# Mutating an antibody Fv against an RNase H type-1 domain protein

The target was an RNase H type-1 domain-containing protein from the Paniceae grasses, possibly only one domain of the full protein. Its site combined a helix face with neighbouring strands and loops, offering exposed aromatic and aliphatic side chains among polar groups.

Target sequence: MELRGVRQQHNGFDAKGKNPACDSLVTGKHKAKEQEHSRWEPPKEGCMKINVDGAFDISSGEGGIGVTVRDATGTVQLTAWRYVRSGRDAEEVEAMACKEGLLLTAQWCQQNAILETDCSSMVCMLAKREDLRSHLKFIIDACQEAGDRLQEWKVVHTRRESNGVAHELAQLAKRTKHSAVWFFAAQMCVEQLIARECTLISD

Starting Fv: VH: QVQLQHSGGGLEQPGGSLRISCAASGFTPNVLLNSWVRQAPGKGLQWVSTIGEWPDMIHYADSVRGRFTVSRDTSKNMVYLQMNSLRVEDTALYYCVKFGLRDHFWGQGTLVTVSS VL: DIQMTQSPATLSVSPGETVTLSCRASQSVSRAVAWYRHKAGQAPMILVSGASNRASGAPARFSGSGYGTEFTLTITSLQSEDFAVYYCLQLFSYPYTFGQGTKVEVK

Computed backbone of the complex, before any changes:
């Protein structure tokens, strides 16, 4: 399937909830326009959607993590951003973002969850559970441990354009060198984007 | 079943120190927001401190900042409150509390009395 | 600091009545409000989180509503165990703050 916003890596990954965007558009067409695929879509009832992103500055080695968790109505359950003082590379910060998203969701929500990342290598590594020789192995293992605290979870790829809230939070963390978790609320820098994503869904 | 078991507490003089603790069972280790809330005799509930998974999720009420230190031991599912430079107004029943999205869990409390 | 003001301070009612308790925040706390019932000699019991989400162990007669600065807890058909003190709590920003409490007592 070549919907740019929803791509599965092969390795045992099941996208039963695949990209809800395709289902919510309710067309029998398997090649929707890219603008339509680039929009964030809510999860199904009873499920939380975890959007994560990592930002990394190669010149300083600093980074940021952004997390948002929204329910089936698009309502924010939490947002978080974390400054990363020293990261090895961008992929490591992406892995850390996945770990933080799963931990916070398990800590706060304890429900079925879909983890969305725009990093396709993370989807592959998390789906395999056994790719041992990566320098990310310990972070990937920590993600699995955190996910085990949830009822059910899966990881899916999303387009960068559909991951804008997490992206902005990651940049906020890197820029400000500050970290926070907000429950039932979002930082002002992402409020308009969240509202736009919610409005486009409800209609 | 979820249980929060308090220990510590007791009588101390002004300027003294005490450490109180809370052990959890039936939880995934230290997942929820770990907090302390107190109730002075005849008064309402007052939040004291919170410690979460991240270093920047350690916060204190103004009345205890600089005197109390919250900490945790993830391997033992323990949360601690070190109370230094105690004052008479710190006399209260201290609850450990775990906050989550839908459910919040409270221990039965441990009494701390500060008097001459 | 965000102040949470509960009203009324005391409510005298009979069993079986329906009551509404109020909690006002000094500035917006979005939906980050919890309600507790606190009976003497017991730990507080969570009733509602996130302004309107009834807790797993809370009886169905409890419901919450509100957003921003105005919040209510409604108790339909009061039972004997509902004569207690009720607290609202904001979990929006540090320091987390409780209201001063509403005492619900038998008339």
């Amino acid at each position: 399937m070549e919907l740019r916003g929803v791509r599965q890596q092969h390795n045992g990954f099941d996208a039963k909830g695949k990209n809800p965007a395709c289902d919510s558009l309710v067309t029998g067409k398997h090649k929707a326009k890219e603008q339509e695929h680039s929009r964030w879509e809510p999860p199904k009832e009873g499920c939380m959607k975890i959007n994560v992103d990592g930002a990394f500055d190669i010149s300083s080695g600093e980074g940021g993590i952004g997390v948002t968790v929204r329910d089936a109505t698009g309502t924010v359950q939490l947002t978080a951003w974390r400054y990363v003082r020293s990261g090895r590379d961008a992929e490591e910060v992406e892995a850390m973002a996945c770990k933080e998203g799963l931990l916070l969701t398990a800590q706060w929500c304890q429900q079925n969850a879909i983890l969305e990342t725009d990093c396709s290598s993370m989807v592959c590594m998390l789906a395999k559970r056994e790719d041992l020789r990566s320098h990310l192995k310990f972070i990937i293992d920590a993600c699995q441990e955190a996910g085990d605290r949830l009822q059910e979870w899966k990881v899916v790829h999303t387009r960068r354009e559909s991951n804008g809230v997490a992206h902005e939070l990651a940049q906020l963390a890197k820029r400000t060198k500050h970290s926070a978790v907000w429950f039932f609320a979002a930082q002002m820098c992402v409020e308009q984007l969240i509202a736009r994503e919610c409005t486009l869904i409800s209609d | 079943q979820v249980q929060l078991q308090h220990s510590g507490g007791g009588l101390e003089q002004p300027g003294g120190s005490l450490r109180i603790s809370c052990a959890a069972s039936g939880f995934t280790p230290n997942v929820l927001l770990n907090s302390w809330v107190r109730q002075a005799p005849g008064k309402g509930l007052q939040w004291v401190s919170t410690i979460g998974e991240w270093p920047d999720m350690i916060h204190y009420a103004d009345s205890v900042r600089g005197r109390f230190t919250v900490s945790r031991d993830t391997s033992k599912n323990m949360v601690y409150l070190q109370m230094n430079s105690l004052r008479v107004e710190d006399t209260a029943l201290y609850y450990c509390v775990k906050f989550g999205l839908r459910d919040h869990f409270w221990g039965q409390g441990t009494l701390v009395t500060v008097s001459s | 600091d965000i102040q949470m003001t509960q009203s009324p301070a005391t409510l005298s009612v009979s069993p079986g009545e329906t009551v509404t308790l109020s909690c006002r925040a000094s500035q917006s706390v979005s939906r980050a409000v919890a309600w507790y019932r606190h009976k003497a000699g017991q730990a507080p019991m969570i009733l509602v989180s996130g302004a309107s989400n009834r807790a797993s162990g809370a009886p169905a007669r409890f419901s919450g509503s509100g957003y921003g600065t105005e919040f209510t807890l409604t108790i339909t058909s009061l039972q004997s165990e509902d004569f207690a003190v009720y607290y609202c709590l904001q979990l929006f920003s540090y320091p987390y703050t409780f209201g001063q409490g509403t005492k619900v007592e038998v008339k």

Residues are numbered sequentially along each chain, not by an antibody scheme. Binder positions are labelled VH or VL, and unlabelled residues belong to the target. Every structure here, and every gain, loss or lack of change, was estimated by computation rather than measured.

At the outset, VH Trp54 lay against Arg82, Leu104 and Val181 and hydrogen-bonded to Glu100, while VL Arg31 and VL Phe92 touched Phe184 and Ala185, respectively. Each step was compared with the baseline, the best design up to that point.

## 1. VH Leu101Tyr

VH Leu101, in CDR-H3, rested on Trp108, Cys109 and Phe184 and made a backbone-to-backbone hydrogen bond with Trp108. With tyrosine in its place, computed binding went up sharply, and the variant became the baseline.

The ring kept those contacts and also reached Gln77. In CDR-H1, VH Val31 gained a backbone bond with Gln107, and VH Leu32 settled against Leu104 and Phe183. The larger side chain probably filled this mostly nonpolar pocket better and helped seat the neighbouring loop.

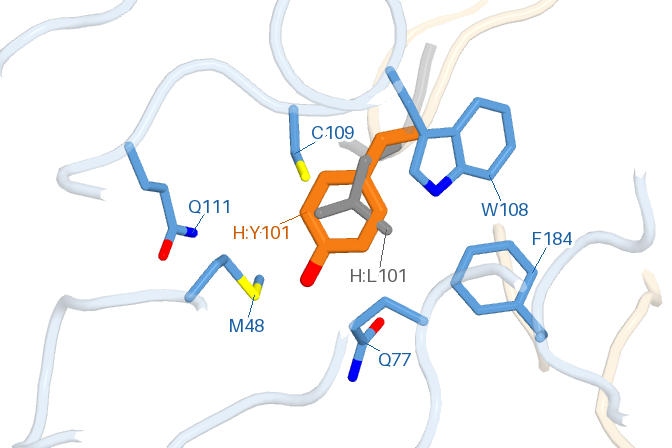
VH Leu101Tyr near Gln77, Trp108, Cys109 and Phe184, with the old side chain gray, the new one orange and target residues blue. Throughout, dashed lines are the polar contacts of just the one model drawn; the text goes by what most predictions agree on, which may be fewer bonds.

## 2. VH Leu33Phe + VH Glu53Tyr + VL Ala32Tyr

VH Leu33 lay on Phe183, VH Glu53 touched and hydrogen-bonded to Gln107, and VL Ala32 grazed Phe183 and Phe184. The combination was expected to hurt badly and was discarded.

The Fv adopted a different pose, with VH Tyr53 at Glu45, Asn112 and Glu152, VL Tyr32 at Arg129 and Asp148, and VH Phe33 lacking a stable partner. The added rings may have been too bulky together for the original site.

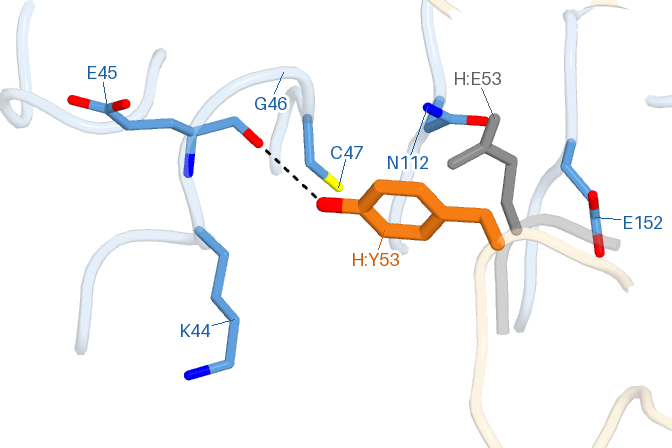
VH Glu53Tyr near Glu45, Asn112 and Glu152, with the old binder laid onto the new pose.

## 3. VH Leu33Phe

This step changed only VH Leu33, the CDR-H1 contact with Phe183. Computed binding fell steeply, so the baseline stood.

Phenylalanine reached Leu104 and Val181 as well as Phe183, but the pose shifted. VH Asn30 left Gln110, VH Val31 lost its bond with Gln107, and VH Leu32 left Leu104. In this background, the ring apparently made room for itself at its neighbours' expense.

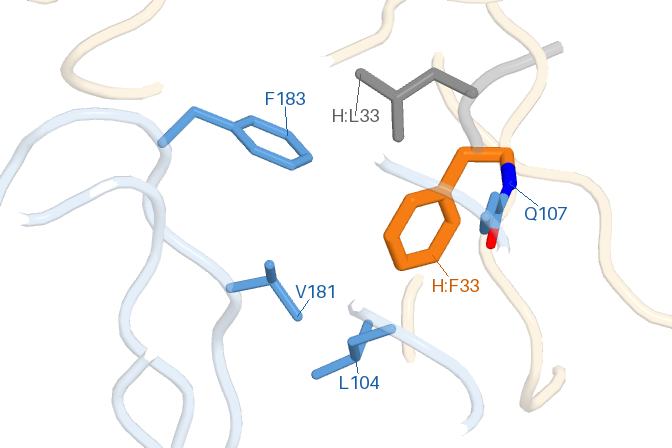
VH Leu33Phe beside Leu104, Gln107, Val181 and Phe183.

## 4. VH Phe99Leu + VH Tyr101Ile + VL Arg31Pro

VH Phe99 brushed Trp108, and VH Tyr101 filled the adjacent pocket. VL Arg31 lay against Thr75 and Phe184 and bonded to the Val76 backbone. Computed binding dropped far below the baseline, and the mutations were set aside.

No reliable pose emerged. Proline cannot supply arginine's hydrogen bond, and branched isoleucine has less reach than tyrosine, but neither could be blamed individually.

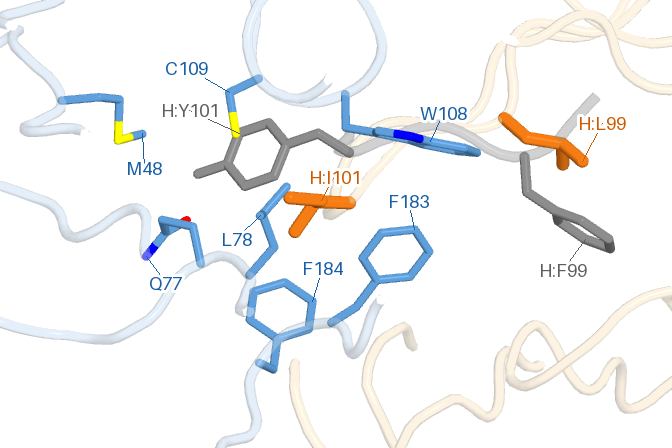
VH Tyr101Ile + VH Phe99Leu near Gln77, Trp108, Phe183 and Phe184.

## 5. VH Glu53Asn

VH Glu53, in CDR-H2, leaned on Gln107 and hydrogen-bonded to it. Asparagine was expected to hurt severely and was not kept.

The complex could not be modelled with confidence. The shorter, neutral side chain may have missed Gln107 while offering nothing in return, although no contacts were available to confirm this.

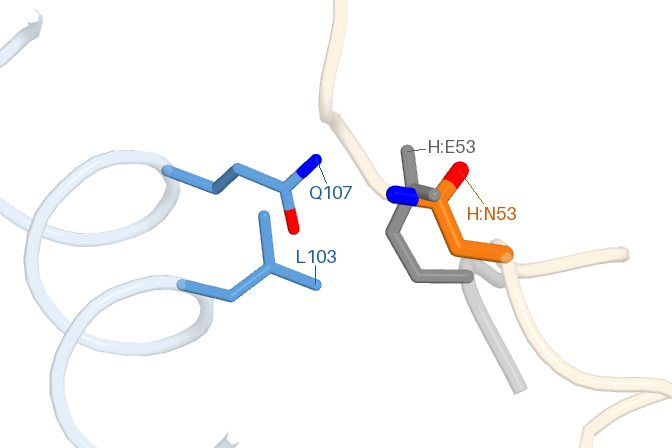
VH Glu53Asn beside Leu103 and Gln107, with the variant laid onto the earlier design's pose.

## 6. VH Pro29Ala + VH Glu53Gln + VL Tyr96Asp

Here VH Glu53, the partner of Gln107, changed along with VH Pro29 and VL Tyr96, which lightly touched Gln110 and Phe183, respectively. Again computed binding went down heavily, leaving the baseline in place.

The pose was uncertain. Glutamine preserved glutamate's length, but a more flexible CDR-H1 or a new charge near Phe183 could also have been responsible.

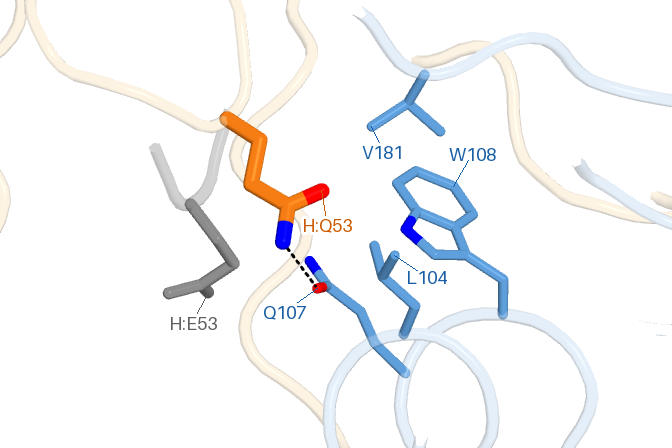
VH Glu53Gln near Leu104, Gln107, Trp108 and Val181.

## 7. VH Val31Tyr + VH Glu53Pro + VH Met57Leu

VH Val31 bonded to Gln107 through the backbone and VH Glu53 through its side chain, while VH Met57 skimmed Val181. Computed binding went up, and all three mutations entered the baseline.

The new contacts were faint: VH Tyr31 with Gln107, VH Pro53 with Leu104 and Gln107, and VH Leu57 with Ser179 and Val181. Both bonds to Gln107 disappeared, as did the VH Asn30 contact with Gln110, so contacts did not explain the gain. Proline may have stiffened CDR-H2 favourably, but its effect was not isolated.

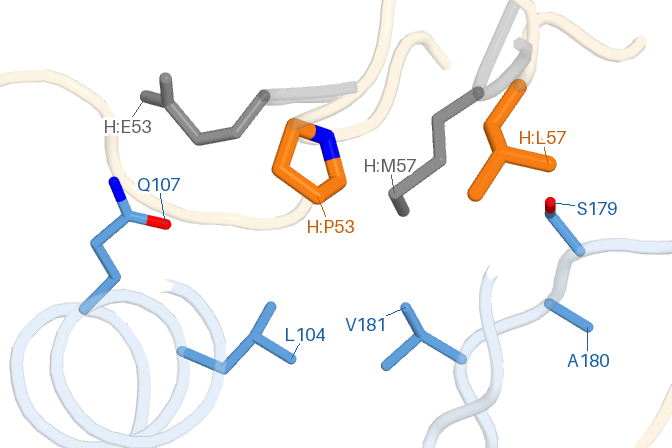
VH Glu53Pro + VH Met57Leu near Leu104, Gln107, Ser179 and Val181.

## 8. VH Leu33Phe + VH Gly100Gln + VH Tyr101Met

VH Leu33 still lay on Phe183, and VH Gly100 scarcely met Trp108. VH Tyr101 now contacted Met48 and Gln111 besides its earlier partners. This set was expected to help, and it was carried forward.

VH Phe33 covered Val181 and Phe183, and VH Gln100 bonded to the Gln107 backbone. Flexible VH Met101 retained the pocket contacts except Gln111, together with the Trp108 backbone bond. Elsewhere, VH Lys98 bonded to Gln107, VH Thr28 reached Arg149 and VH Trp54 reached Trp81, although contacts with Ala180 and Thr75, and that of VH Leu32 with Phe183, were lost. The contrast with step 3 suggested that phenylalanine's fit depended on the surrounding residues.

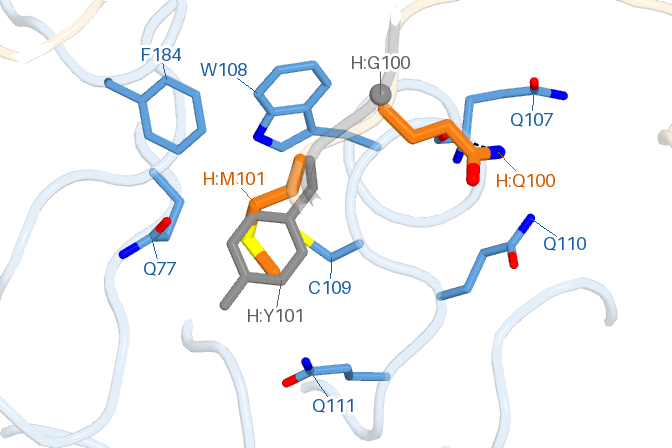
VH Tyr101Met + VH Gly100Gln near Gln77, Gln107, Trp108 and Phe184.

## 9. VH Phe99Met + VL Ser30Arg + VL Ser49Gln

All three original residues made only glancing contact: VH Phe99 with Trp108, VL Ser30 with Phe184 and Ala185, and framework VL Ser49 with Phe184. Computed binding went down, and the baseline was retained.

VL Arg30 lay on Ala185, bonded to the Ala186 backbone and formed a salt bridge with Glu191. VL Gln49 pressed on Phe184, while VH Met99 remained marginal. However, VH Lys98 lost its bond to Gln107. Polar contacts at an exposed rim compete with water and perhaps added too little.

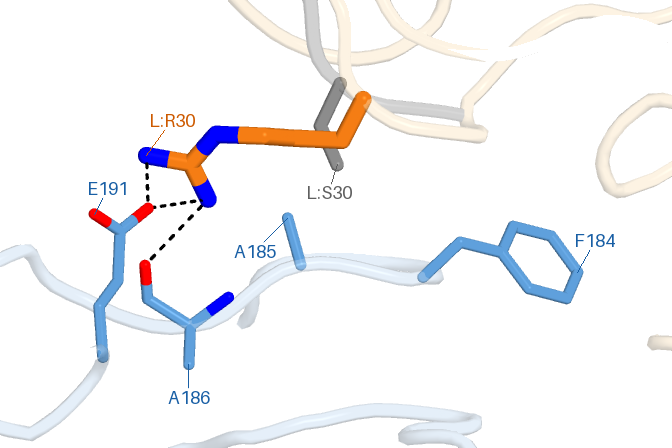
VL Ser30Arg beside Phe184, Ala185, Ala186 and Glu191.

## 10. VL Ala32Glu + VL Gly50Tyr + VL Phe92Tyr

VL Ala32 and VL Gly50 sat at the edge of Phe184, the alanine also grazing Phe183, and VL Phe92 rested on Trp182 and Ala185. These mutations were expected to do great harm and were dropped.

No dependable pose was found. Added charge and bulk plausibly suited this nonpolar stretch poorly, though the individual effects remained unresolved.

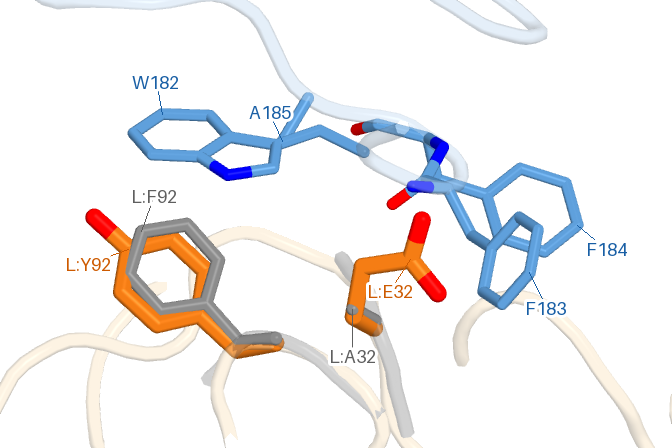
VL Phe92Tyr + VL Ala32Glu near Trp182, Phe183, Phe184 and Ala185, with the variant laid onto the earlier design's pose.

## 11. VH Leu57Arg

VH Leu57, in CDR-H2, lay against Ser179. Arginine sent computed binding far down, and leucine stayed.

Arginine kept the contact and even bonded to the Ser179 backbone, but VH Trp54 left Trp81 and VH Lys98 lost its Gln107 bond. The long, charged side chain may have unsettled the surrounding interface more than its new bond could repay.

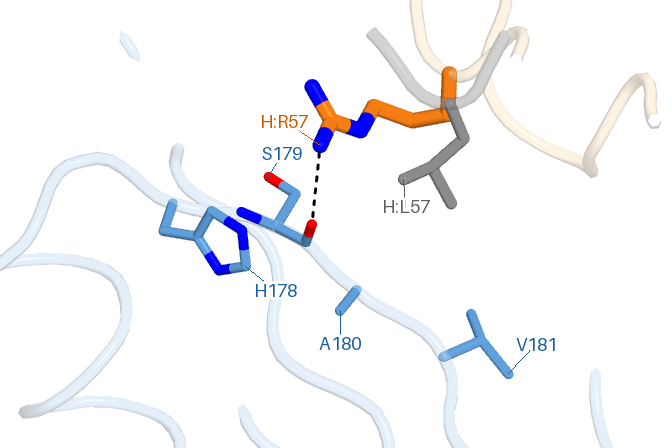
VH Leu57Arg beside His178, Ser179, Ala180 and Val181.

## 12. VH Leu32Phe + VH Lys98Tyr + VH Phe99Leu

VH Leu32 contacted Leu104 and Gln107, VH Lys98 bonded to Gln107, and VH Phe99 brushed Trp108. Computed binding was essentially unchanged, so the baseline was kept.

VH Phe32 held only Gln107, VH Tyr98 had no persistent contact, and VH Leu99 grazed Gln107, Trp108 and Phe183. The lysine's bond therefore seemed dispensable, at least in this combination.

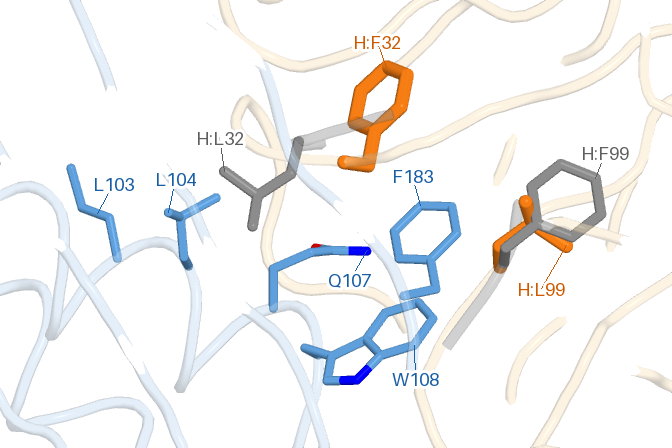
VH Leu32Phe + VH Phe99Leu near Leu104, Gln107, Trp108 and Phe183.

## 13. VH Phe33Tyr + VH Asp56Asn + VL Tyr96Arg

VH Phe33 covered Val181 and Phe183, VH Asp56 hydrogen-bonded to Ser179, and VL Tyr96 just reached Phe183. A large fall in computed binding followed, and the variant was rejected.

Its placement on the target was uncertain. A hydroxyl and a positive charge near Phe183 may have been costly to bury, and asparagine may have been a weaker partner for Ser179.

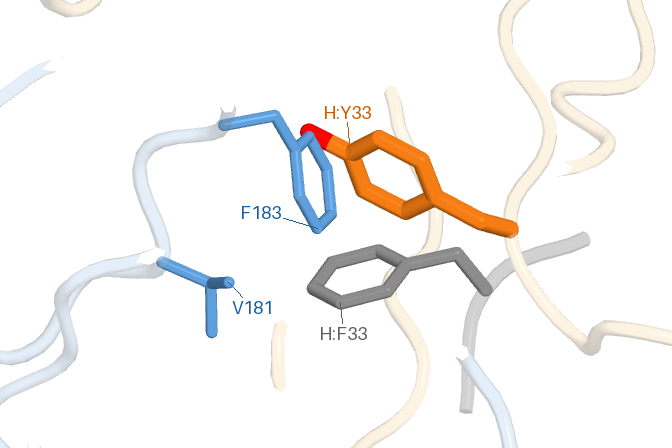
VH Phe33Tyr beside Val181 and Phe183.

## 14. VH Leu57Met + VH Gln100Ser + VH Met101Pro

VH Leu57 touched Ser179, VH Gln100 bonded to the Gln107 backbone, and VH Met101 occupied the pocket beside Trp108. The changes were expected to hurt greatly and were not adopted.

VH Met57 moved to Val181, and VH Ser100 made no lasting contact. VH Pro101 retained only Trp108 and Phe184 and lost the backbone bond, consistent with proline's lack of an amide hydrogen. CDR-H1 gained contacts with Gln107, but those of VH Thr28 with Arg149 and VH Lys98 with Gln107 vanished. A weakened CDR-H3 anchor was the likeliest cause.

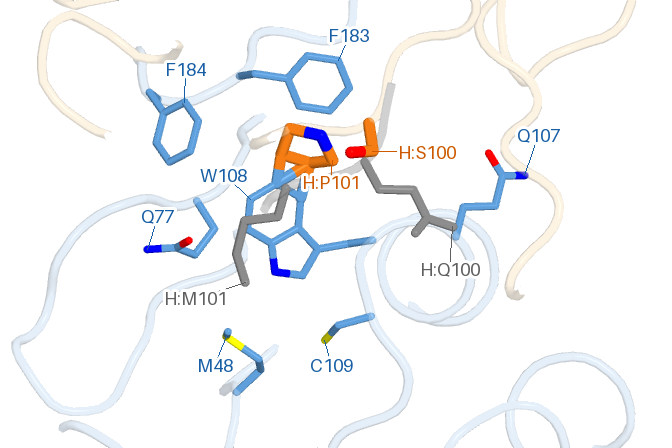
VH Met101Pro + VH Gln100Ser near Gln107, Trp108, Cys109 and Phe184.

## 15. VH Phe33Tyr + VH Asp56Val + VH Lys98Thr

VH Phe33 rested on Val181 and Phe183, while VH Asp56 and VH Lys98 bonded to Ser179 and Gln107, respectively. Computed binding declined steeply, and the baseline remained.

Tyrosine preserved the ring contacts, but VH Val56 only skimmed Ser179 and VH Thr98 had no stable partner. Since step 12 had tolerated losing the lysine, suspicion fell more on the added hydroxyl or the missing aspartate, features shared with step 13.

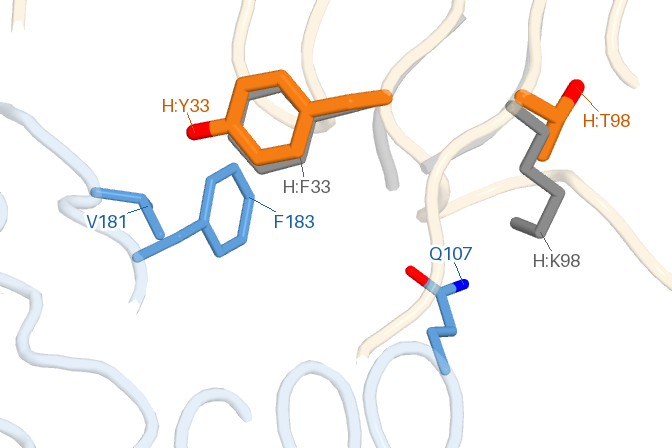
VH Phe33Tyr + VH Lys98Thr near Gln107, Val181 and Phe183.

## The best design and the preferences of the site

The best design came from step 8, with a confidently modelled interface and computed binding far above that of the start. It carried VH Val31Tyr + Leu33Phe + Glu53Pro + Met57Leu + Gly100Gln + Leu101Met, with VL unchanged.

Final Fv: VH: QVQLQHSGGGLEQPGGSLRISCAASGFTPNYLFNSWVRQAPGKGLQWVSTIGPWPDLIHYADSVRGRFTVSRDTSKNMVYLQMNSLRVEDTALYYCVKFQMRDHFWGQGTLVTVSS VL: DIQMTQSPATLSVSPGETVTLSCRASQSVSRAVAWYRHKAGQAPMILVSGASNRASGAPARFSGSGYGTEFTLTITSLQSEDFAVYYCLQLFSYPYTFGQGTKVEVK

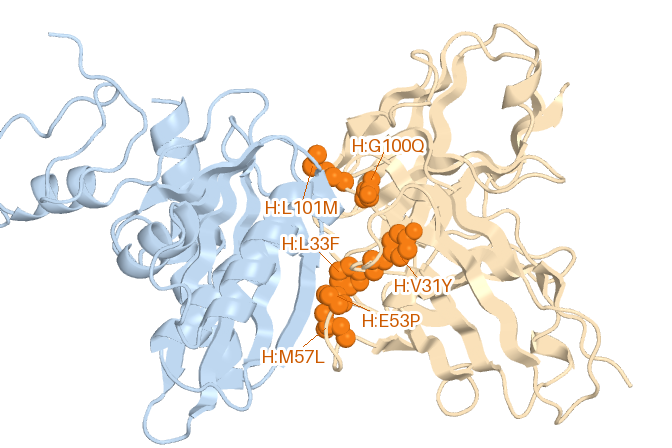
The whole final complex, with the target pale blue, the binder pale orange and side chains that differ from the start as orange spheres.

The predictions favoured a large, uncharged side chain at VH 101, tyrosine or methionine, filling the pocket of Met48, Gln77, Trp108, Cys109 and Phe184 while keeping the backbone bond to Trp108. Nonpolar residues carried much of the remaining modelled interface: VH Leu32 on Leu104, VH Phe33 on Val181 and Phe183, VH Trp54 across Trp81, Arg82 and Val181, and VL Phe92 on Trp182 and Ala185. Phenylalanine at VH 33 and proline at VH 53 were favoured only in combination with other mutations.

Around this core, the favoured design placed hydrogen-bonding groups from VH Thr28, VH Lys98 and VH Gln100 at Gln107, VH Asp56 at Ser179, VH Trp54 at Glu100, and VL Arg31 at the Val76 backbone. The predictions argued most directly against asparagine at VH 53 and arginine at VH 57. Less certainly, because the mutations came in groups, they disfavoured proline at VH 101 or VL 31, replacement of VH Asp56, and added hydroxyls, charge or VL bulk beside Phe183 and Phe184.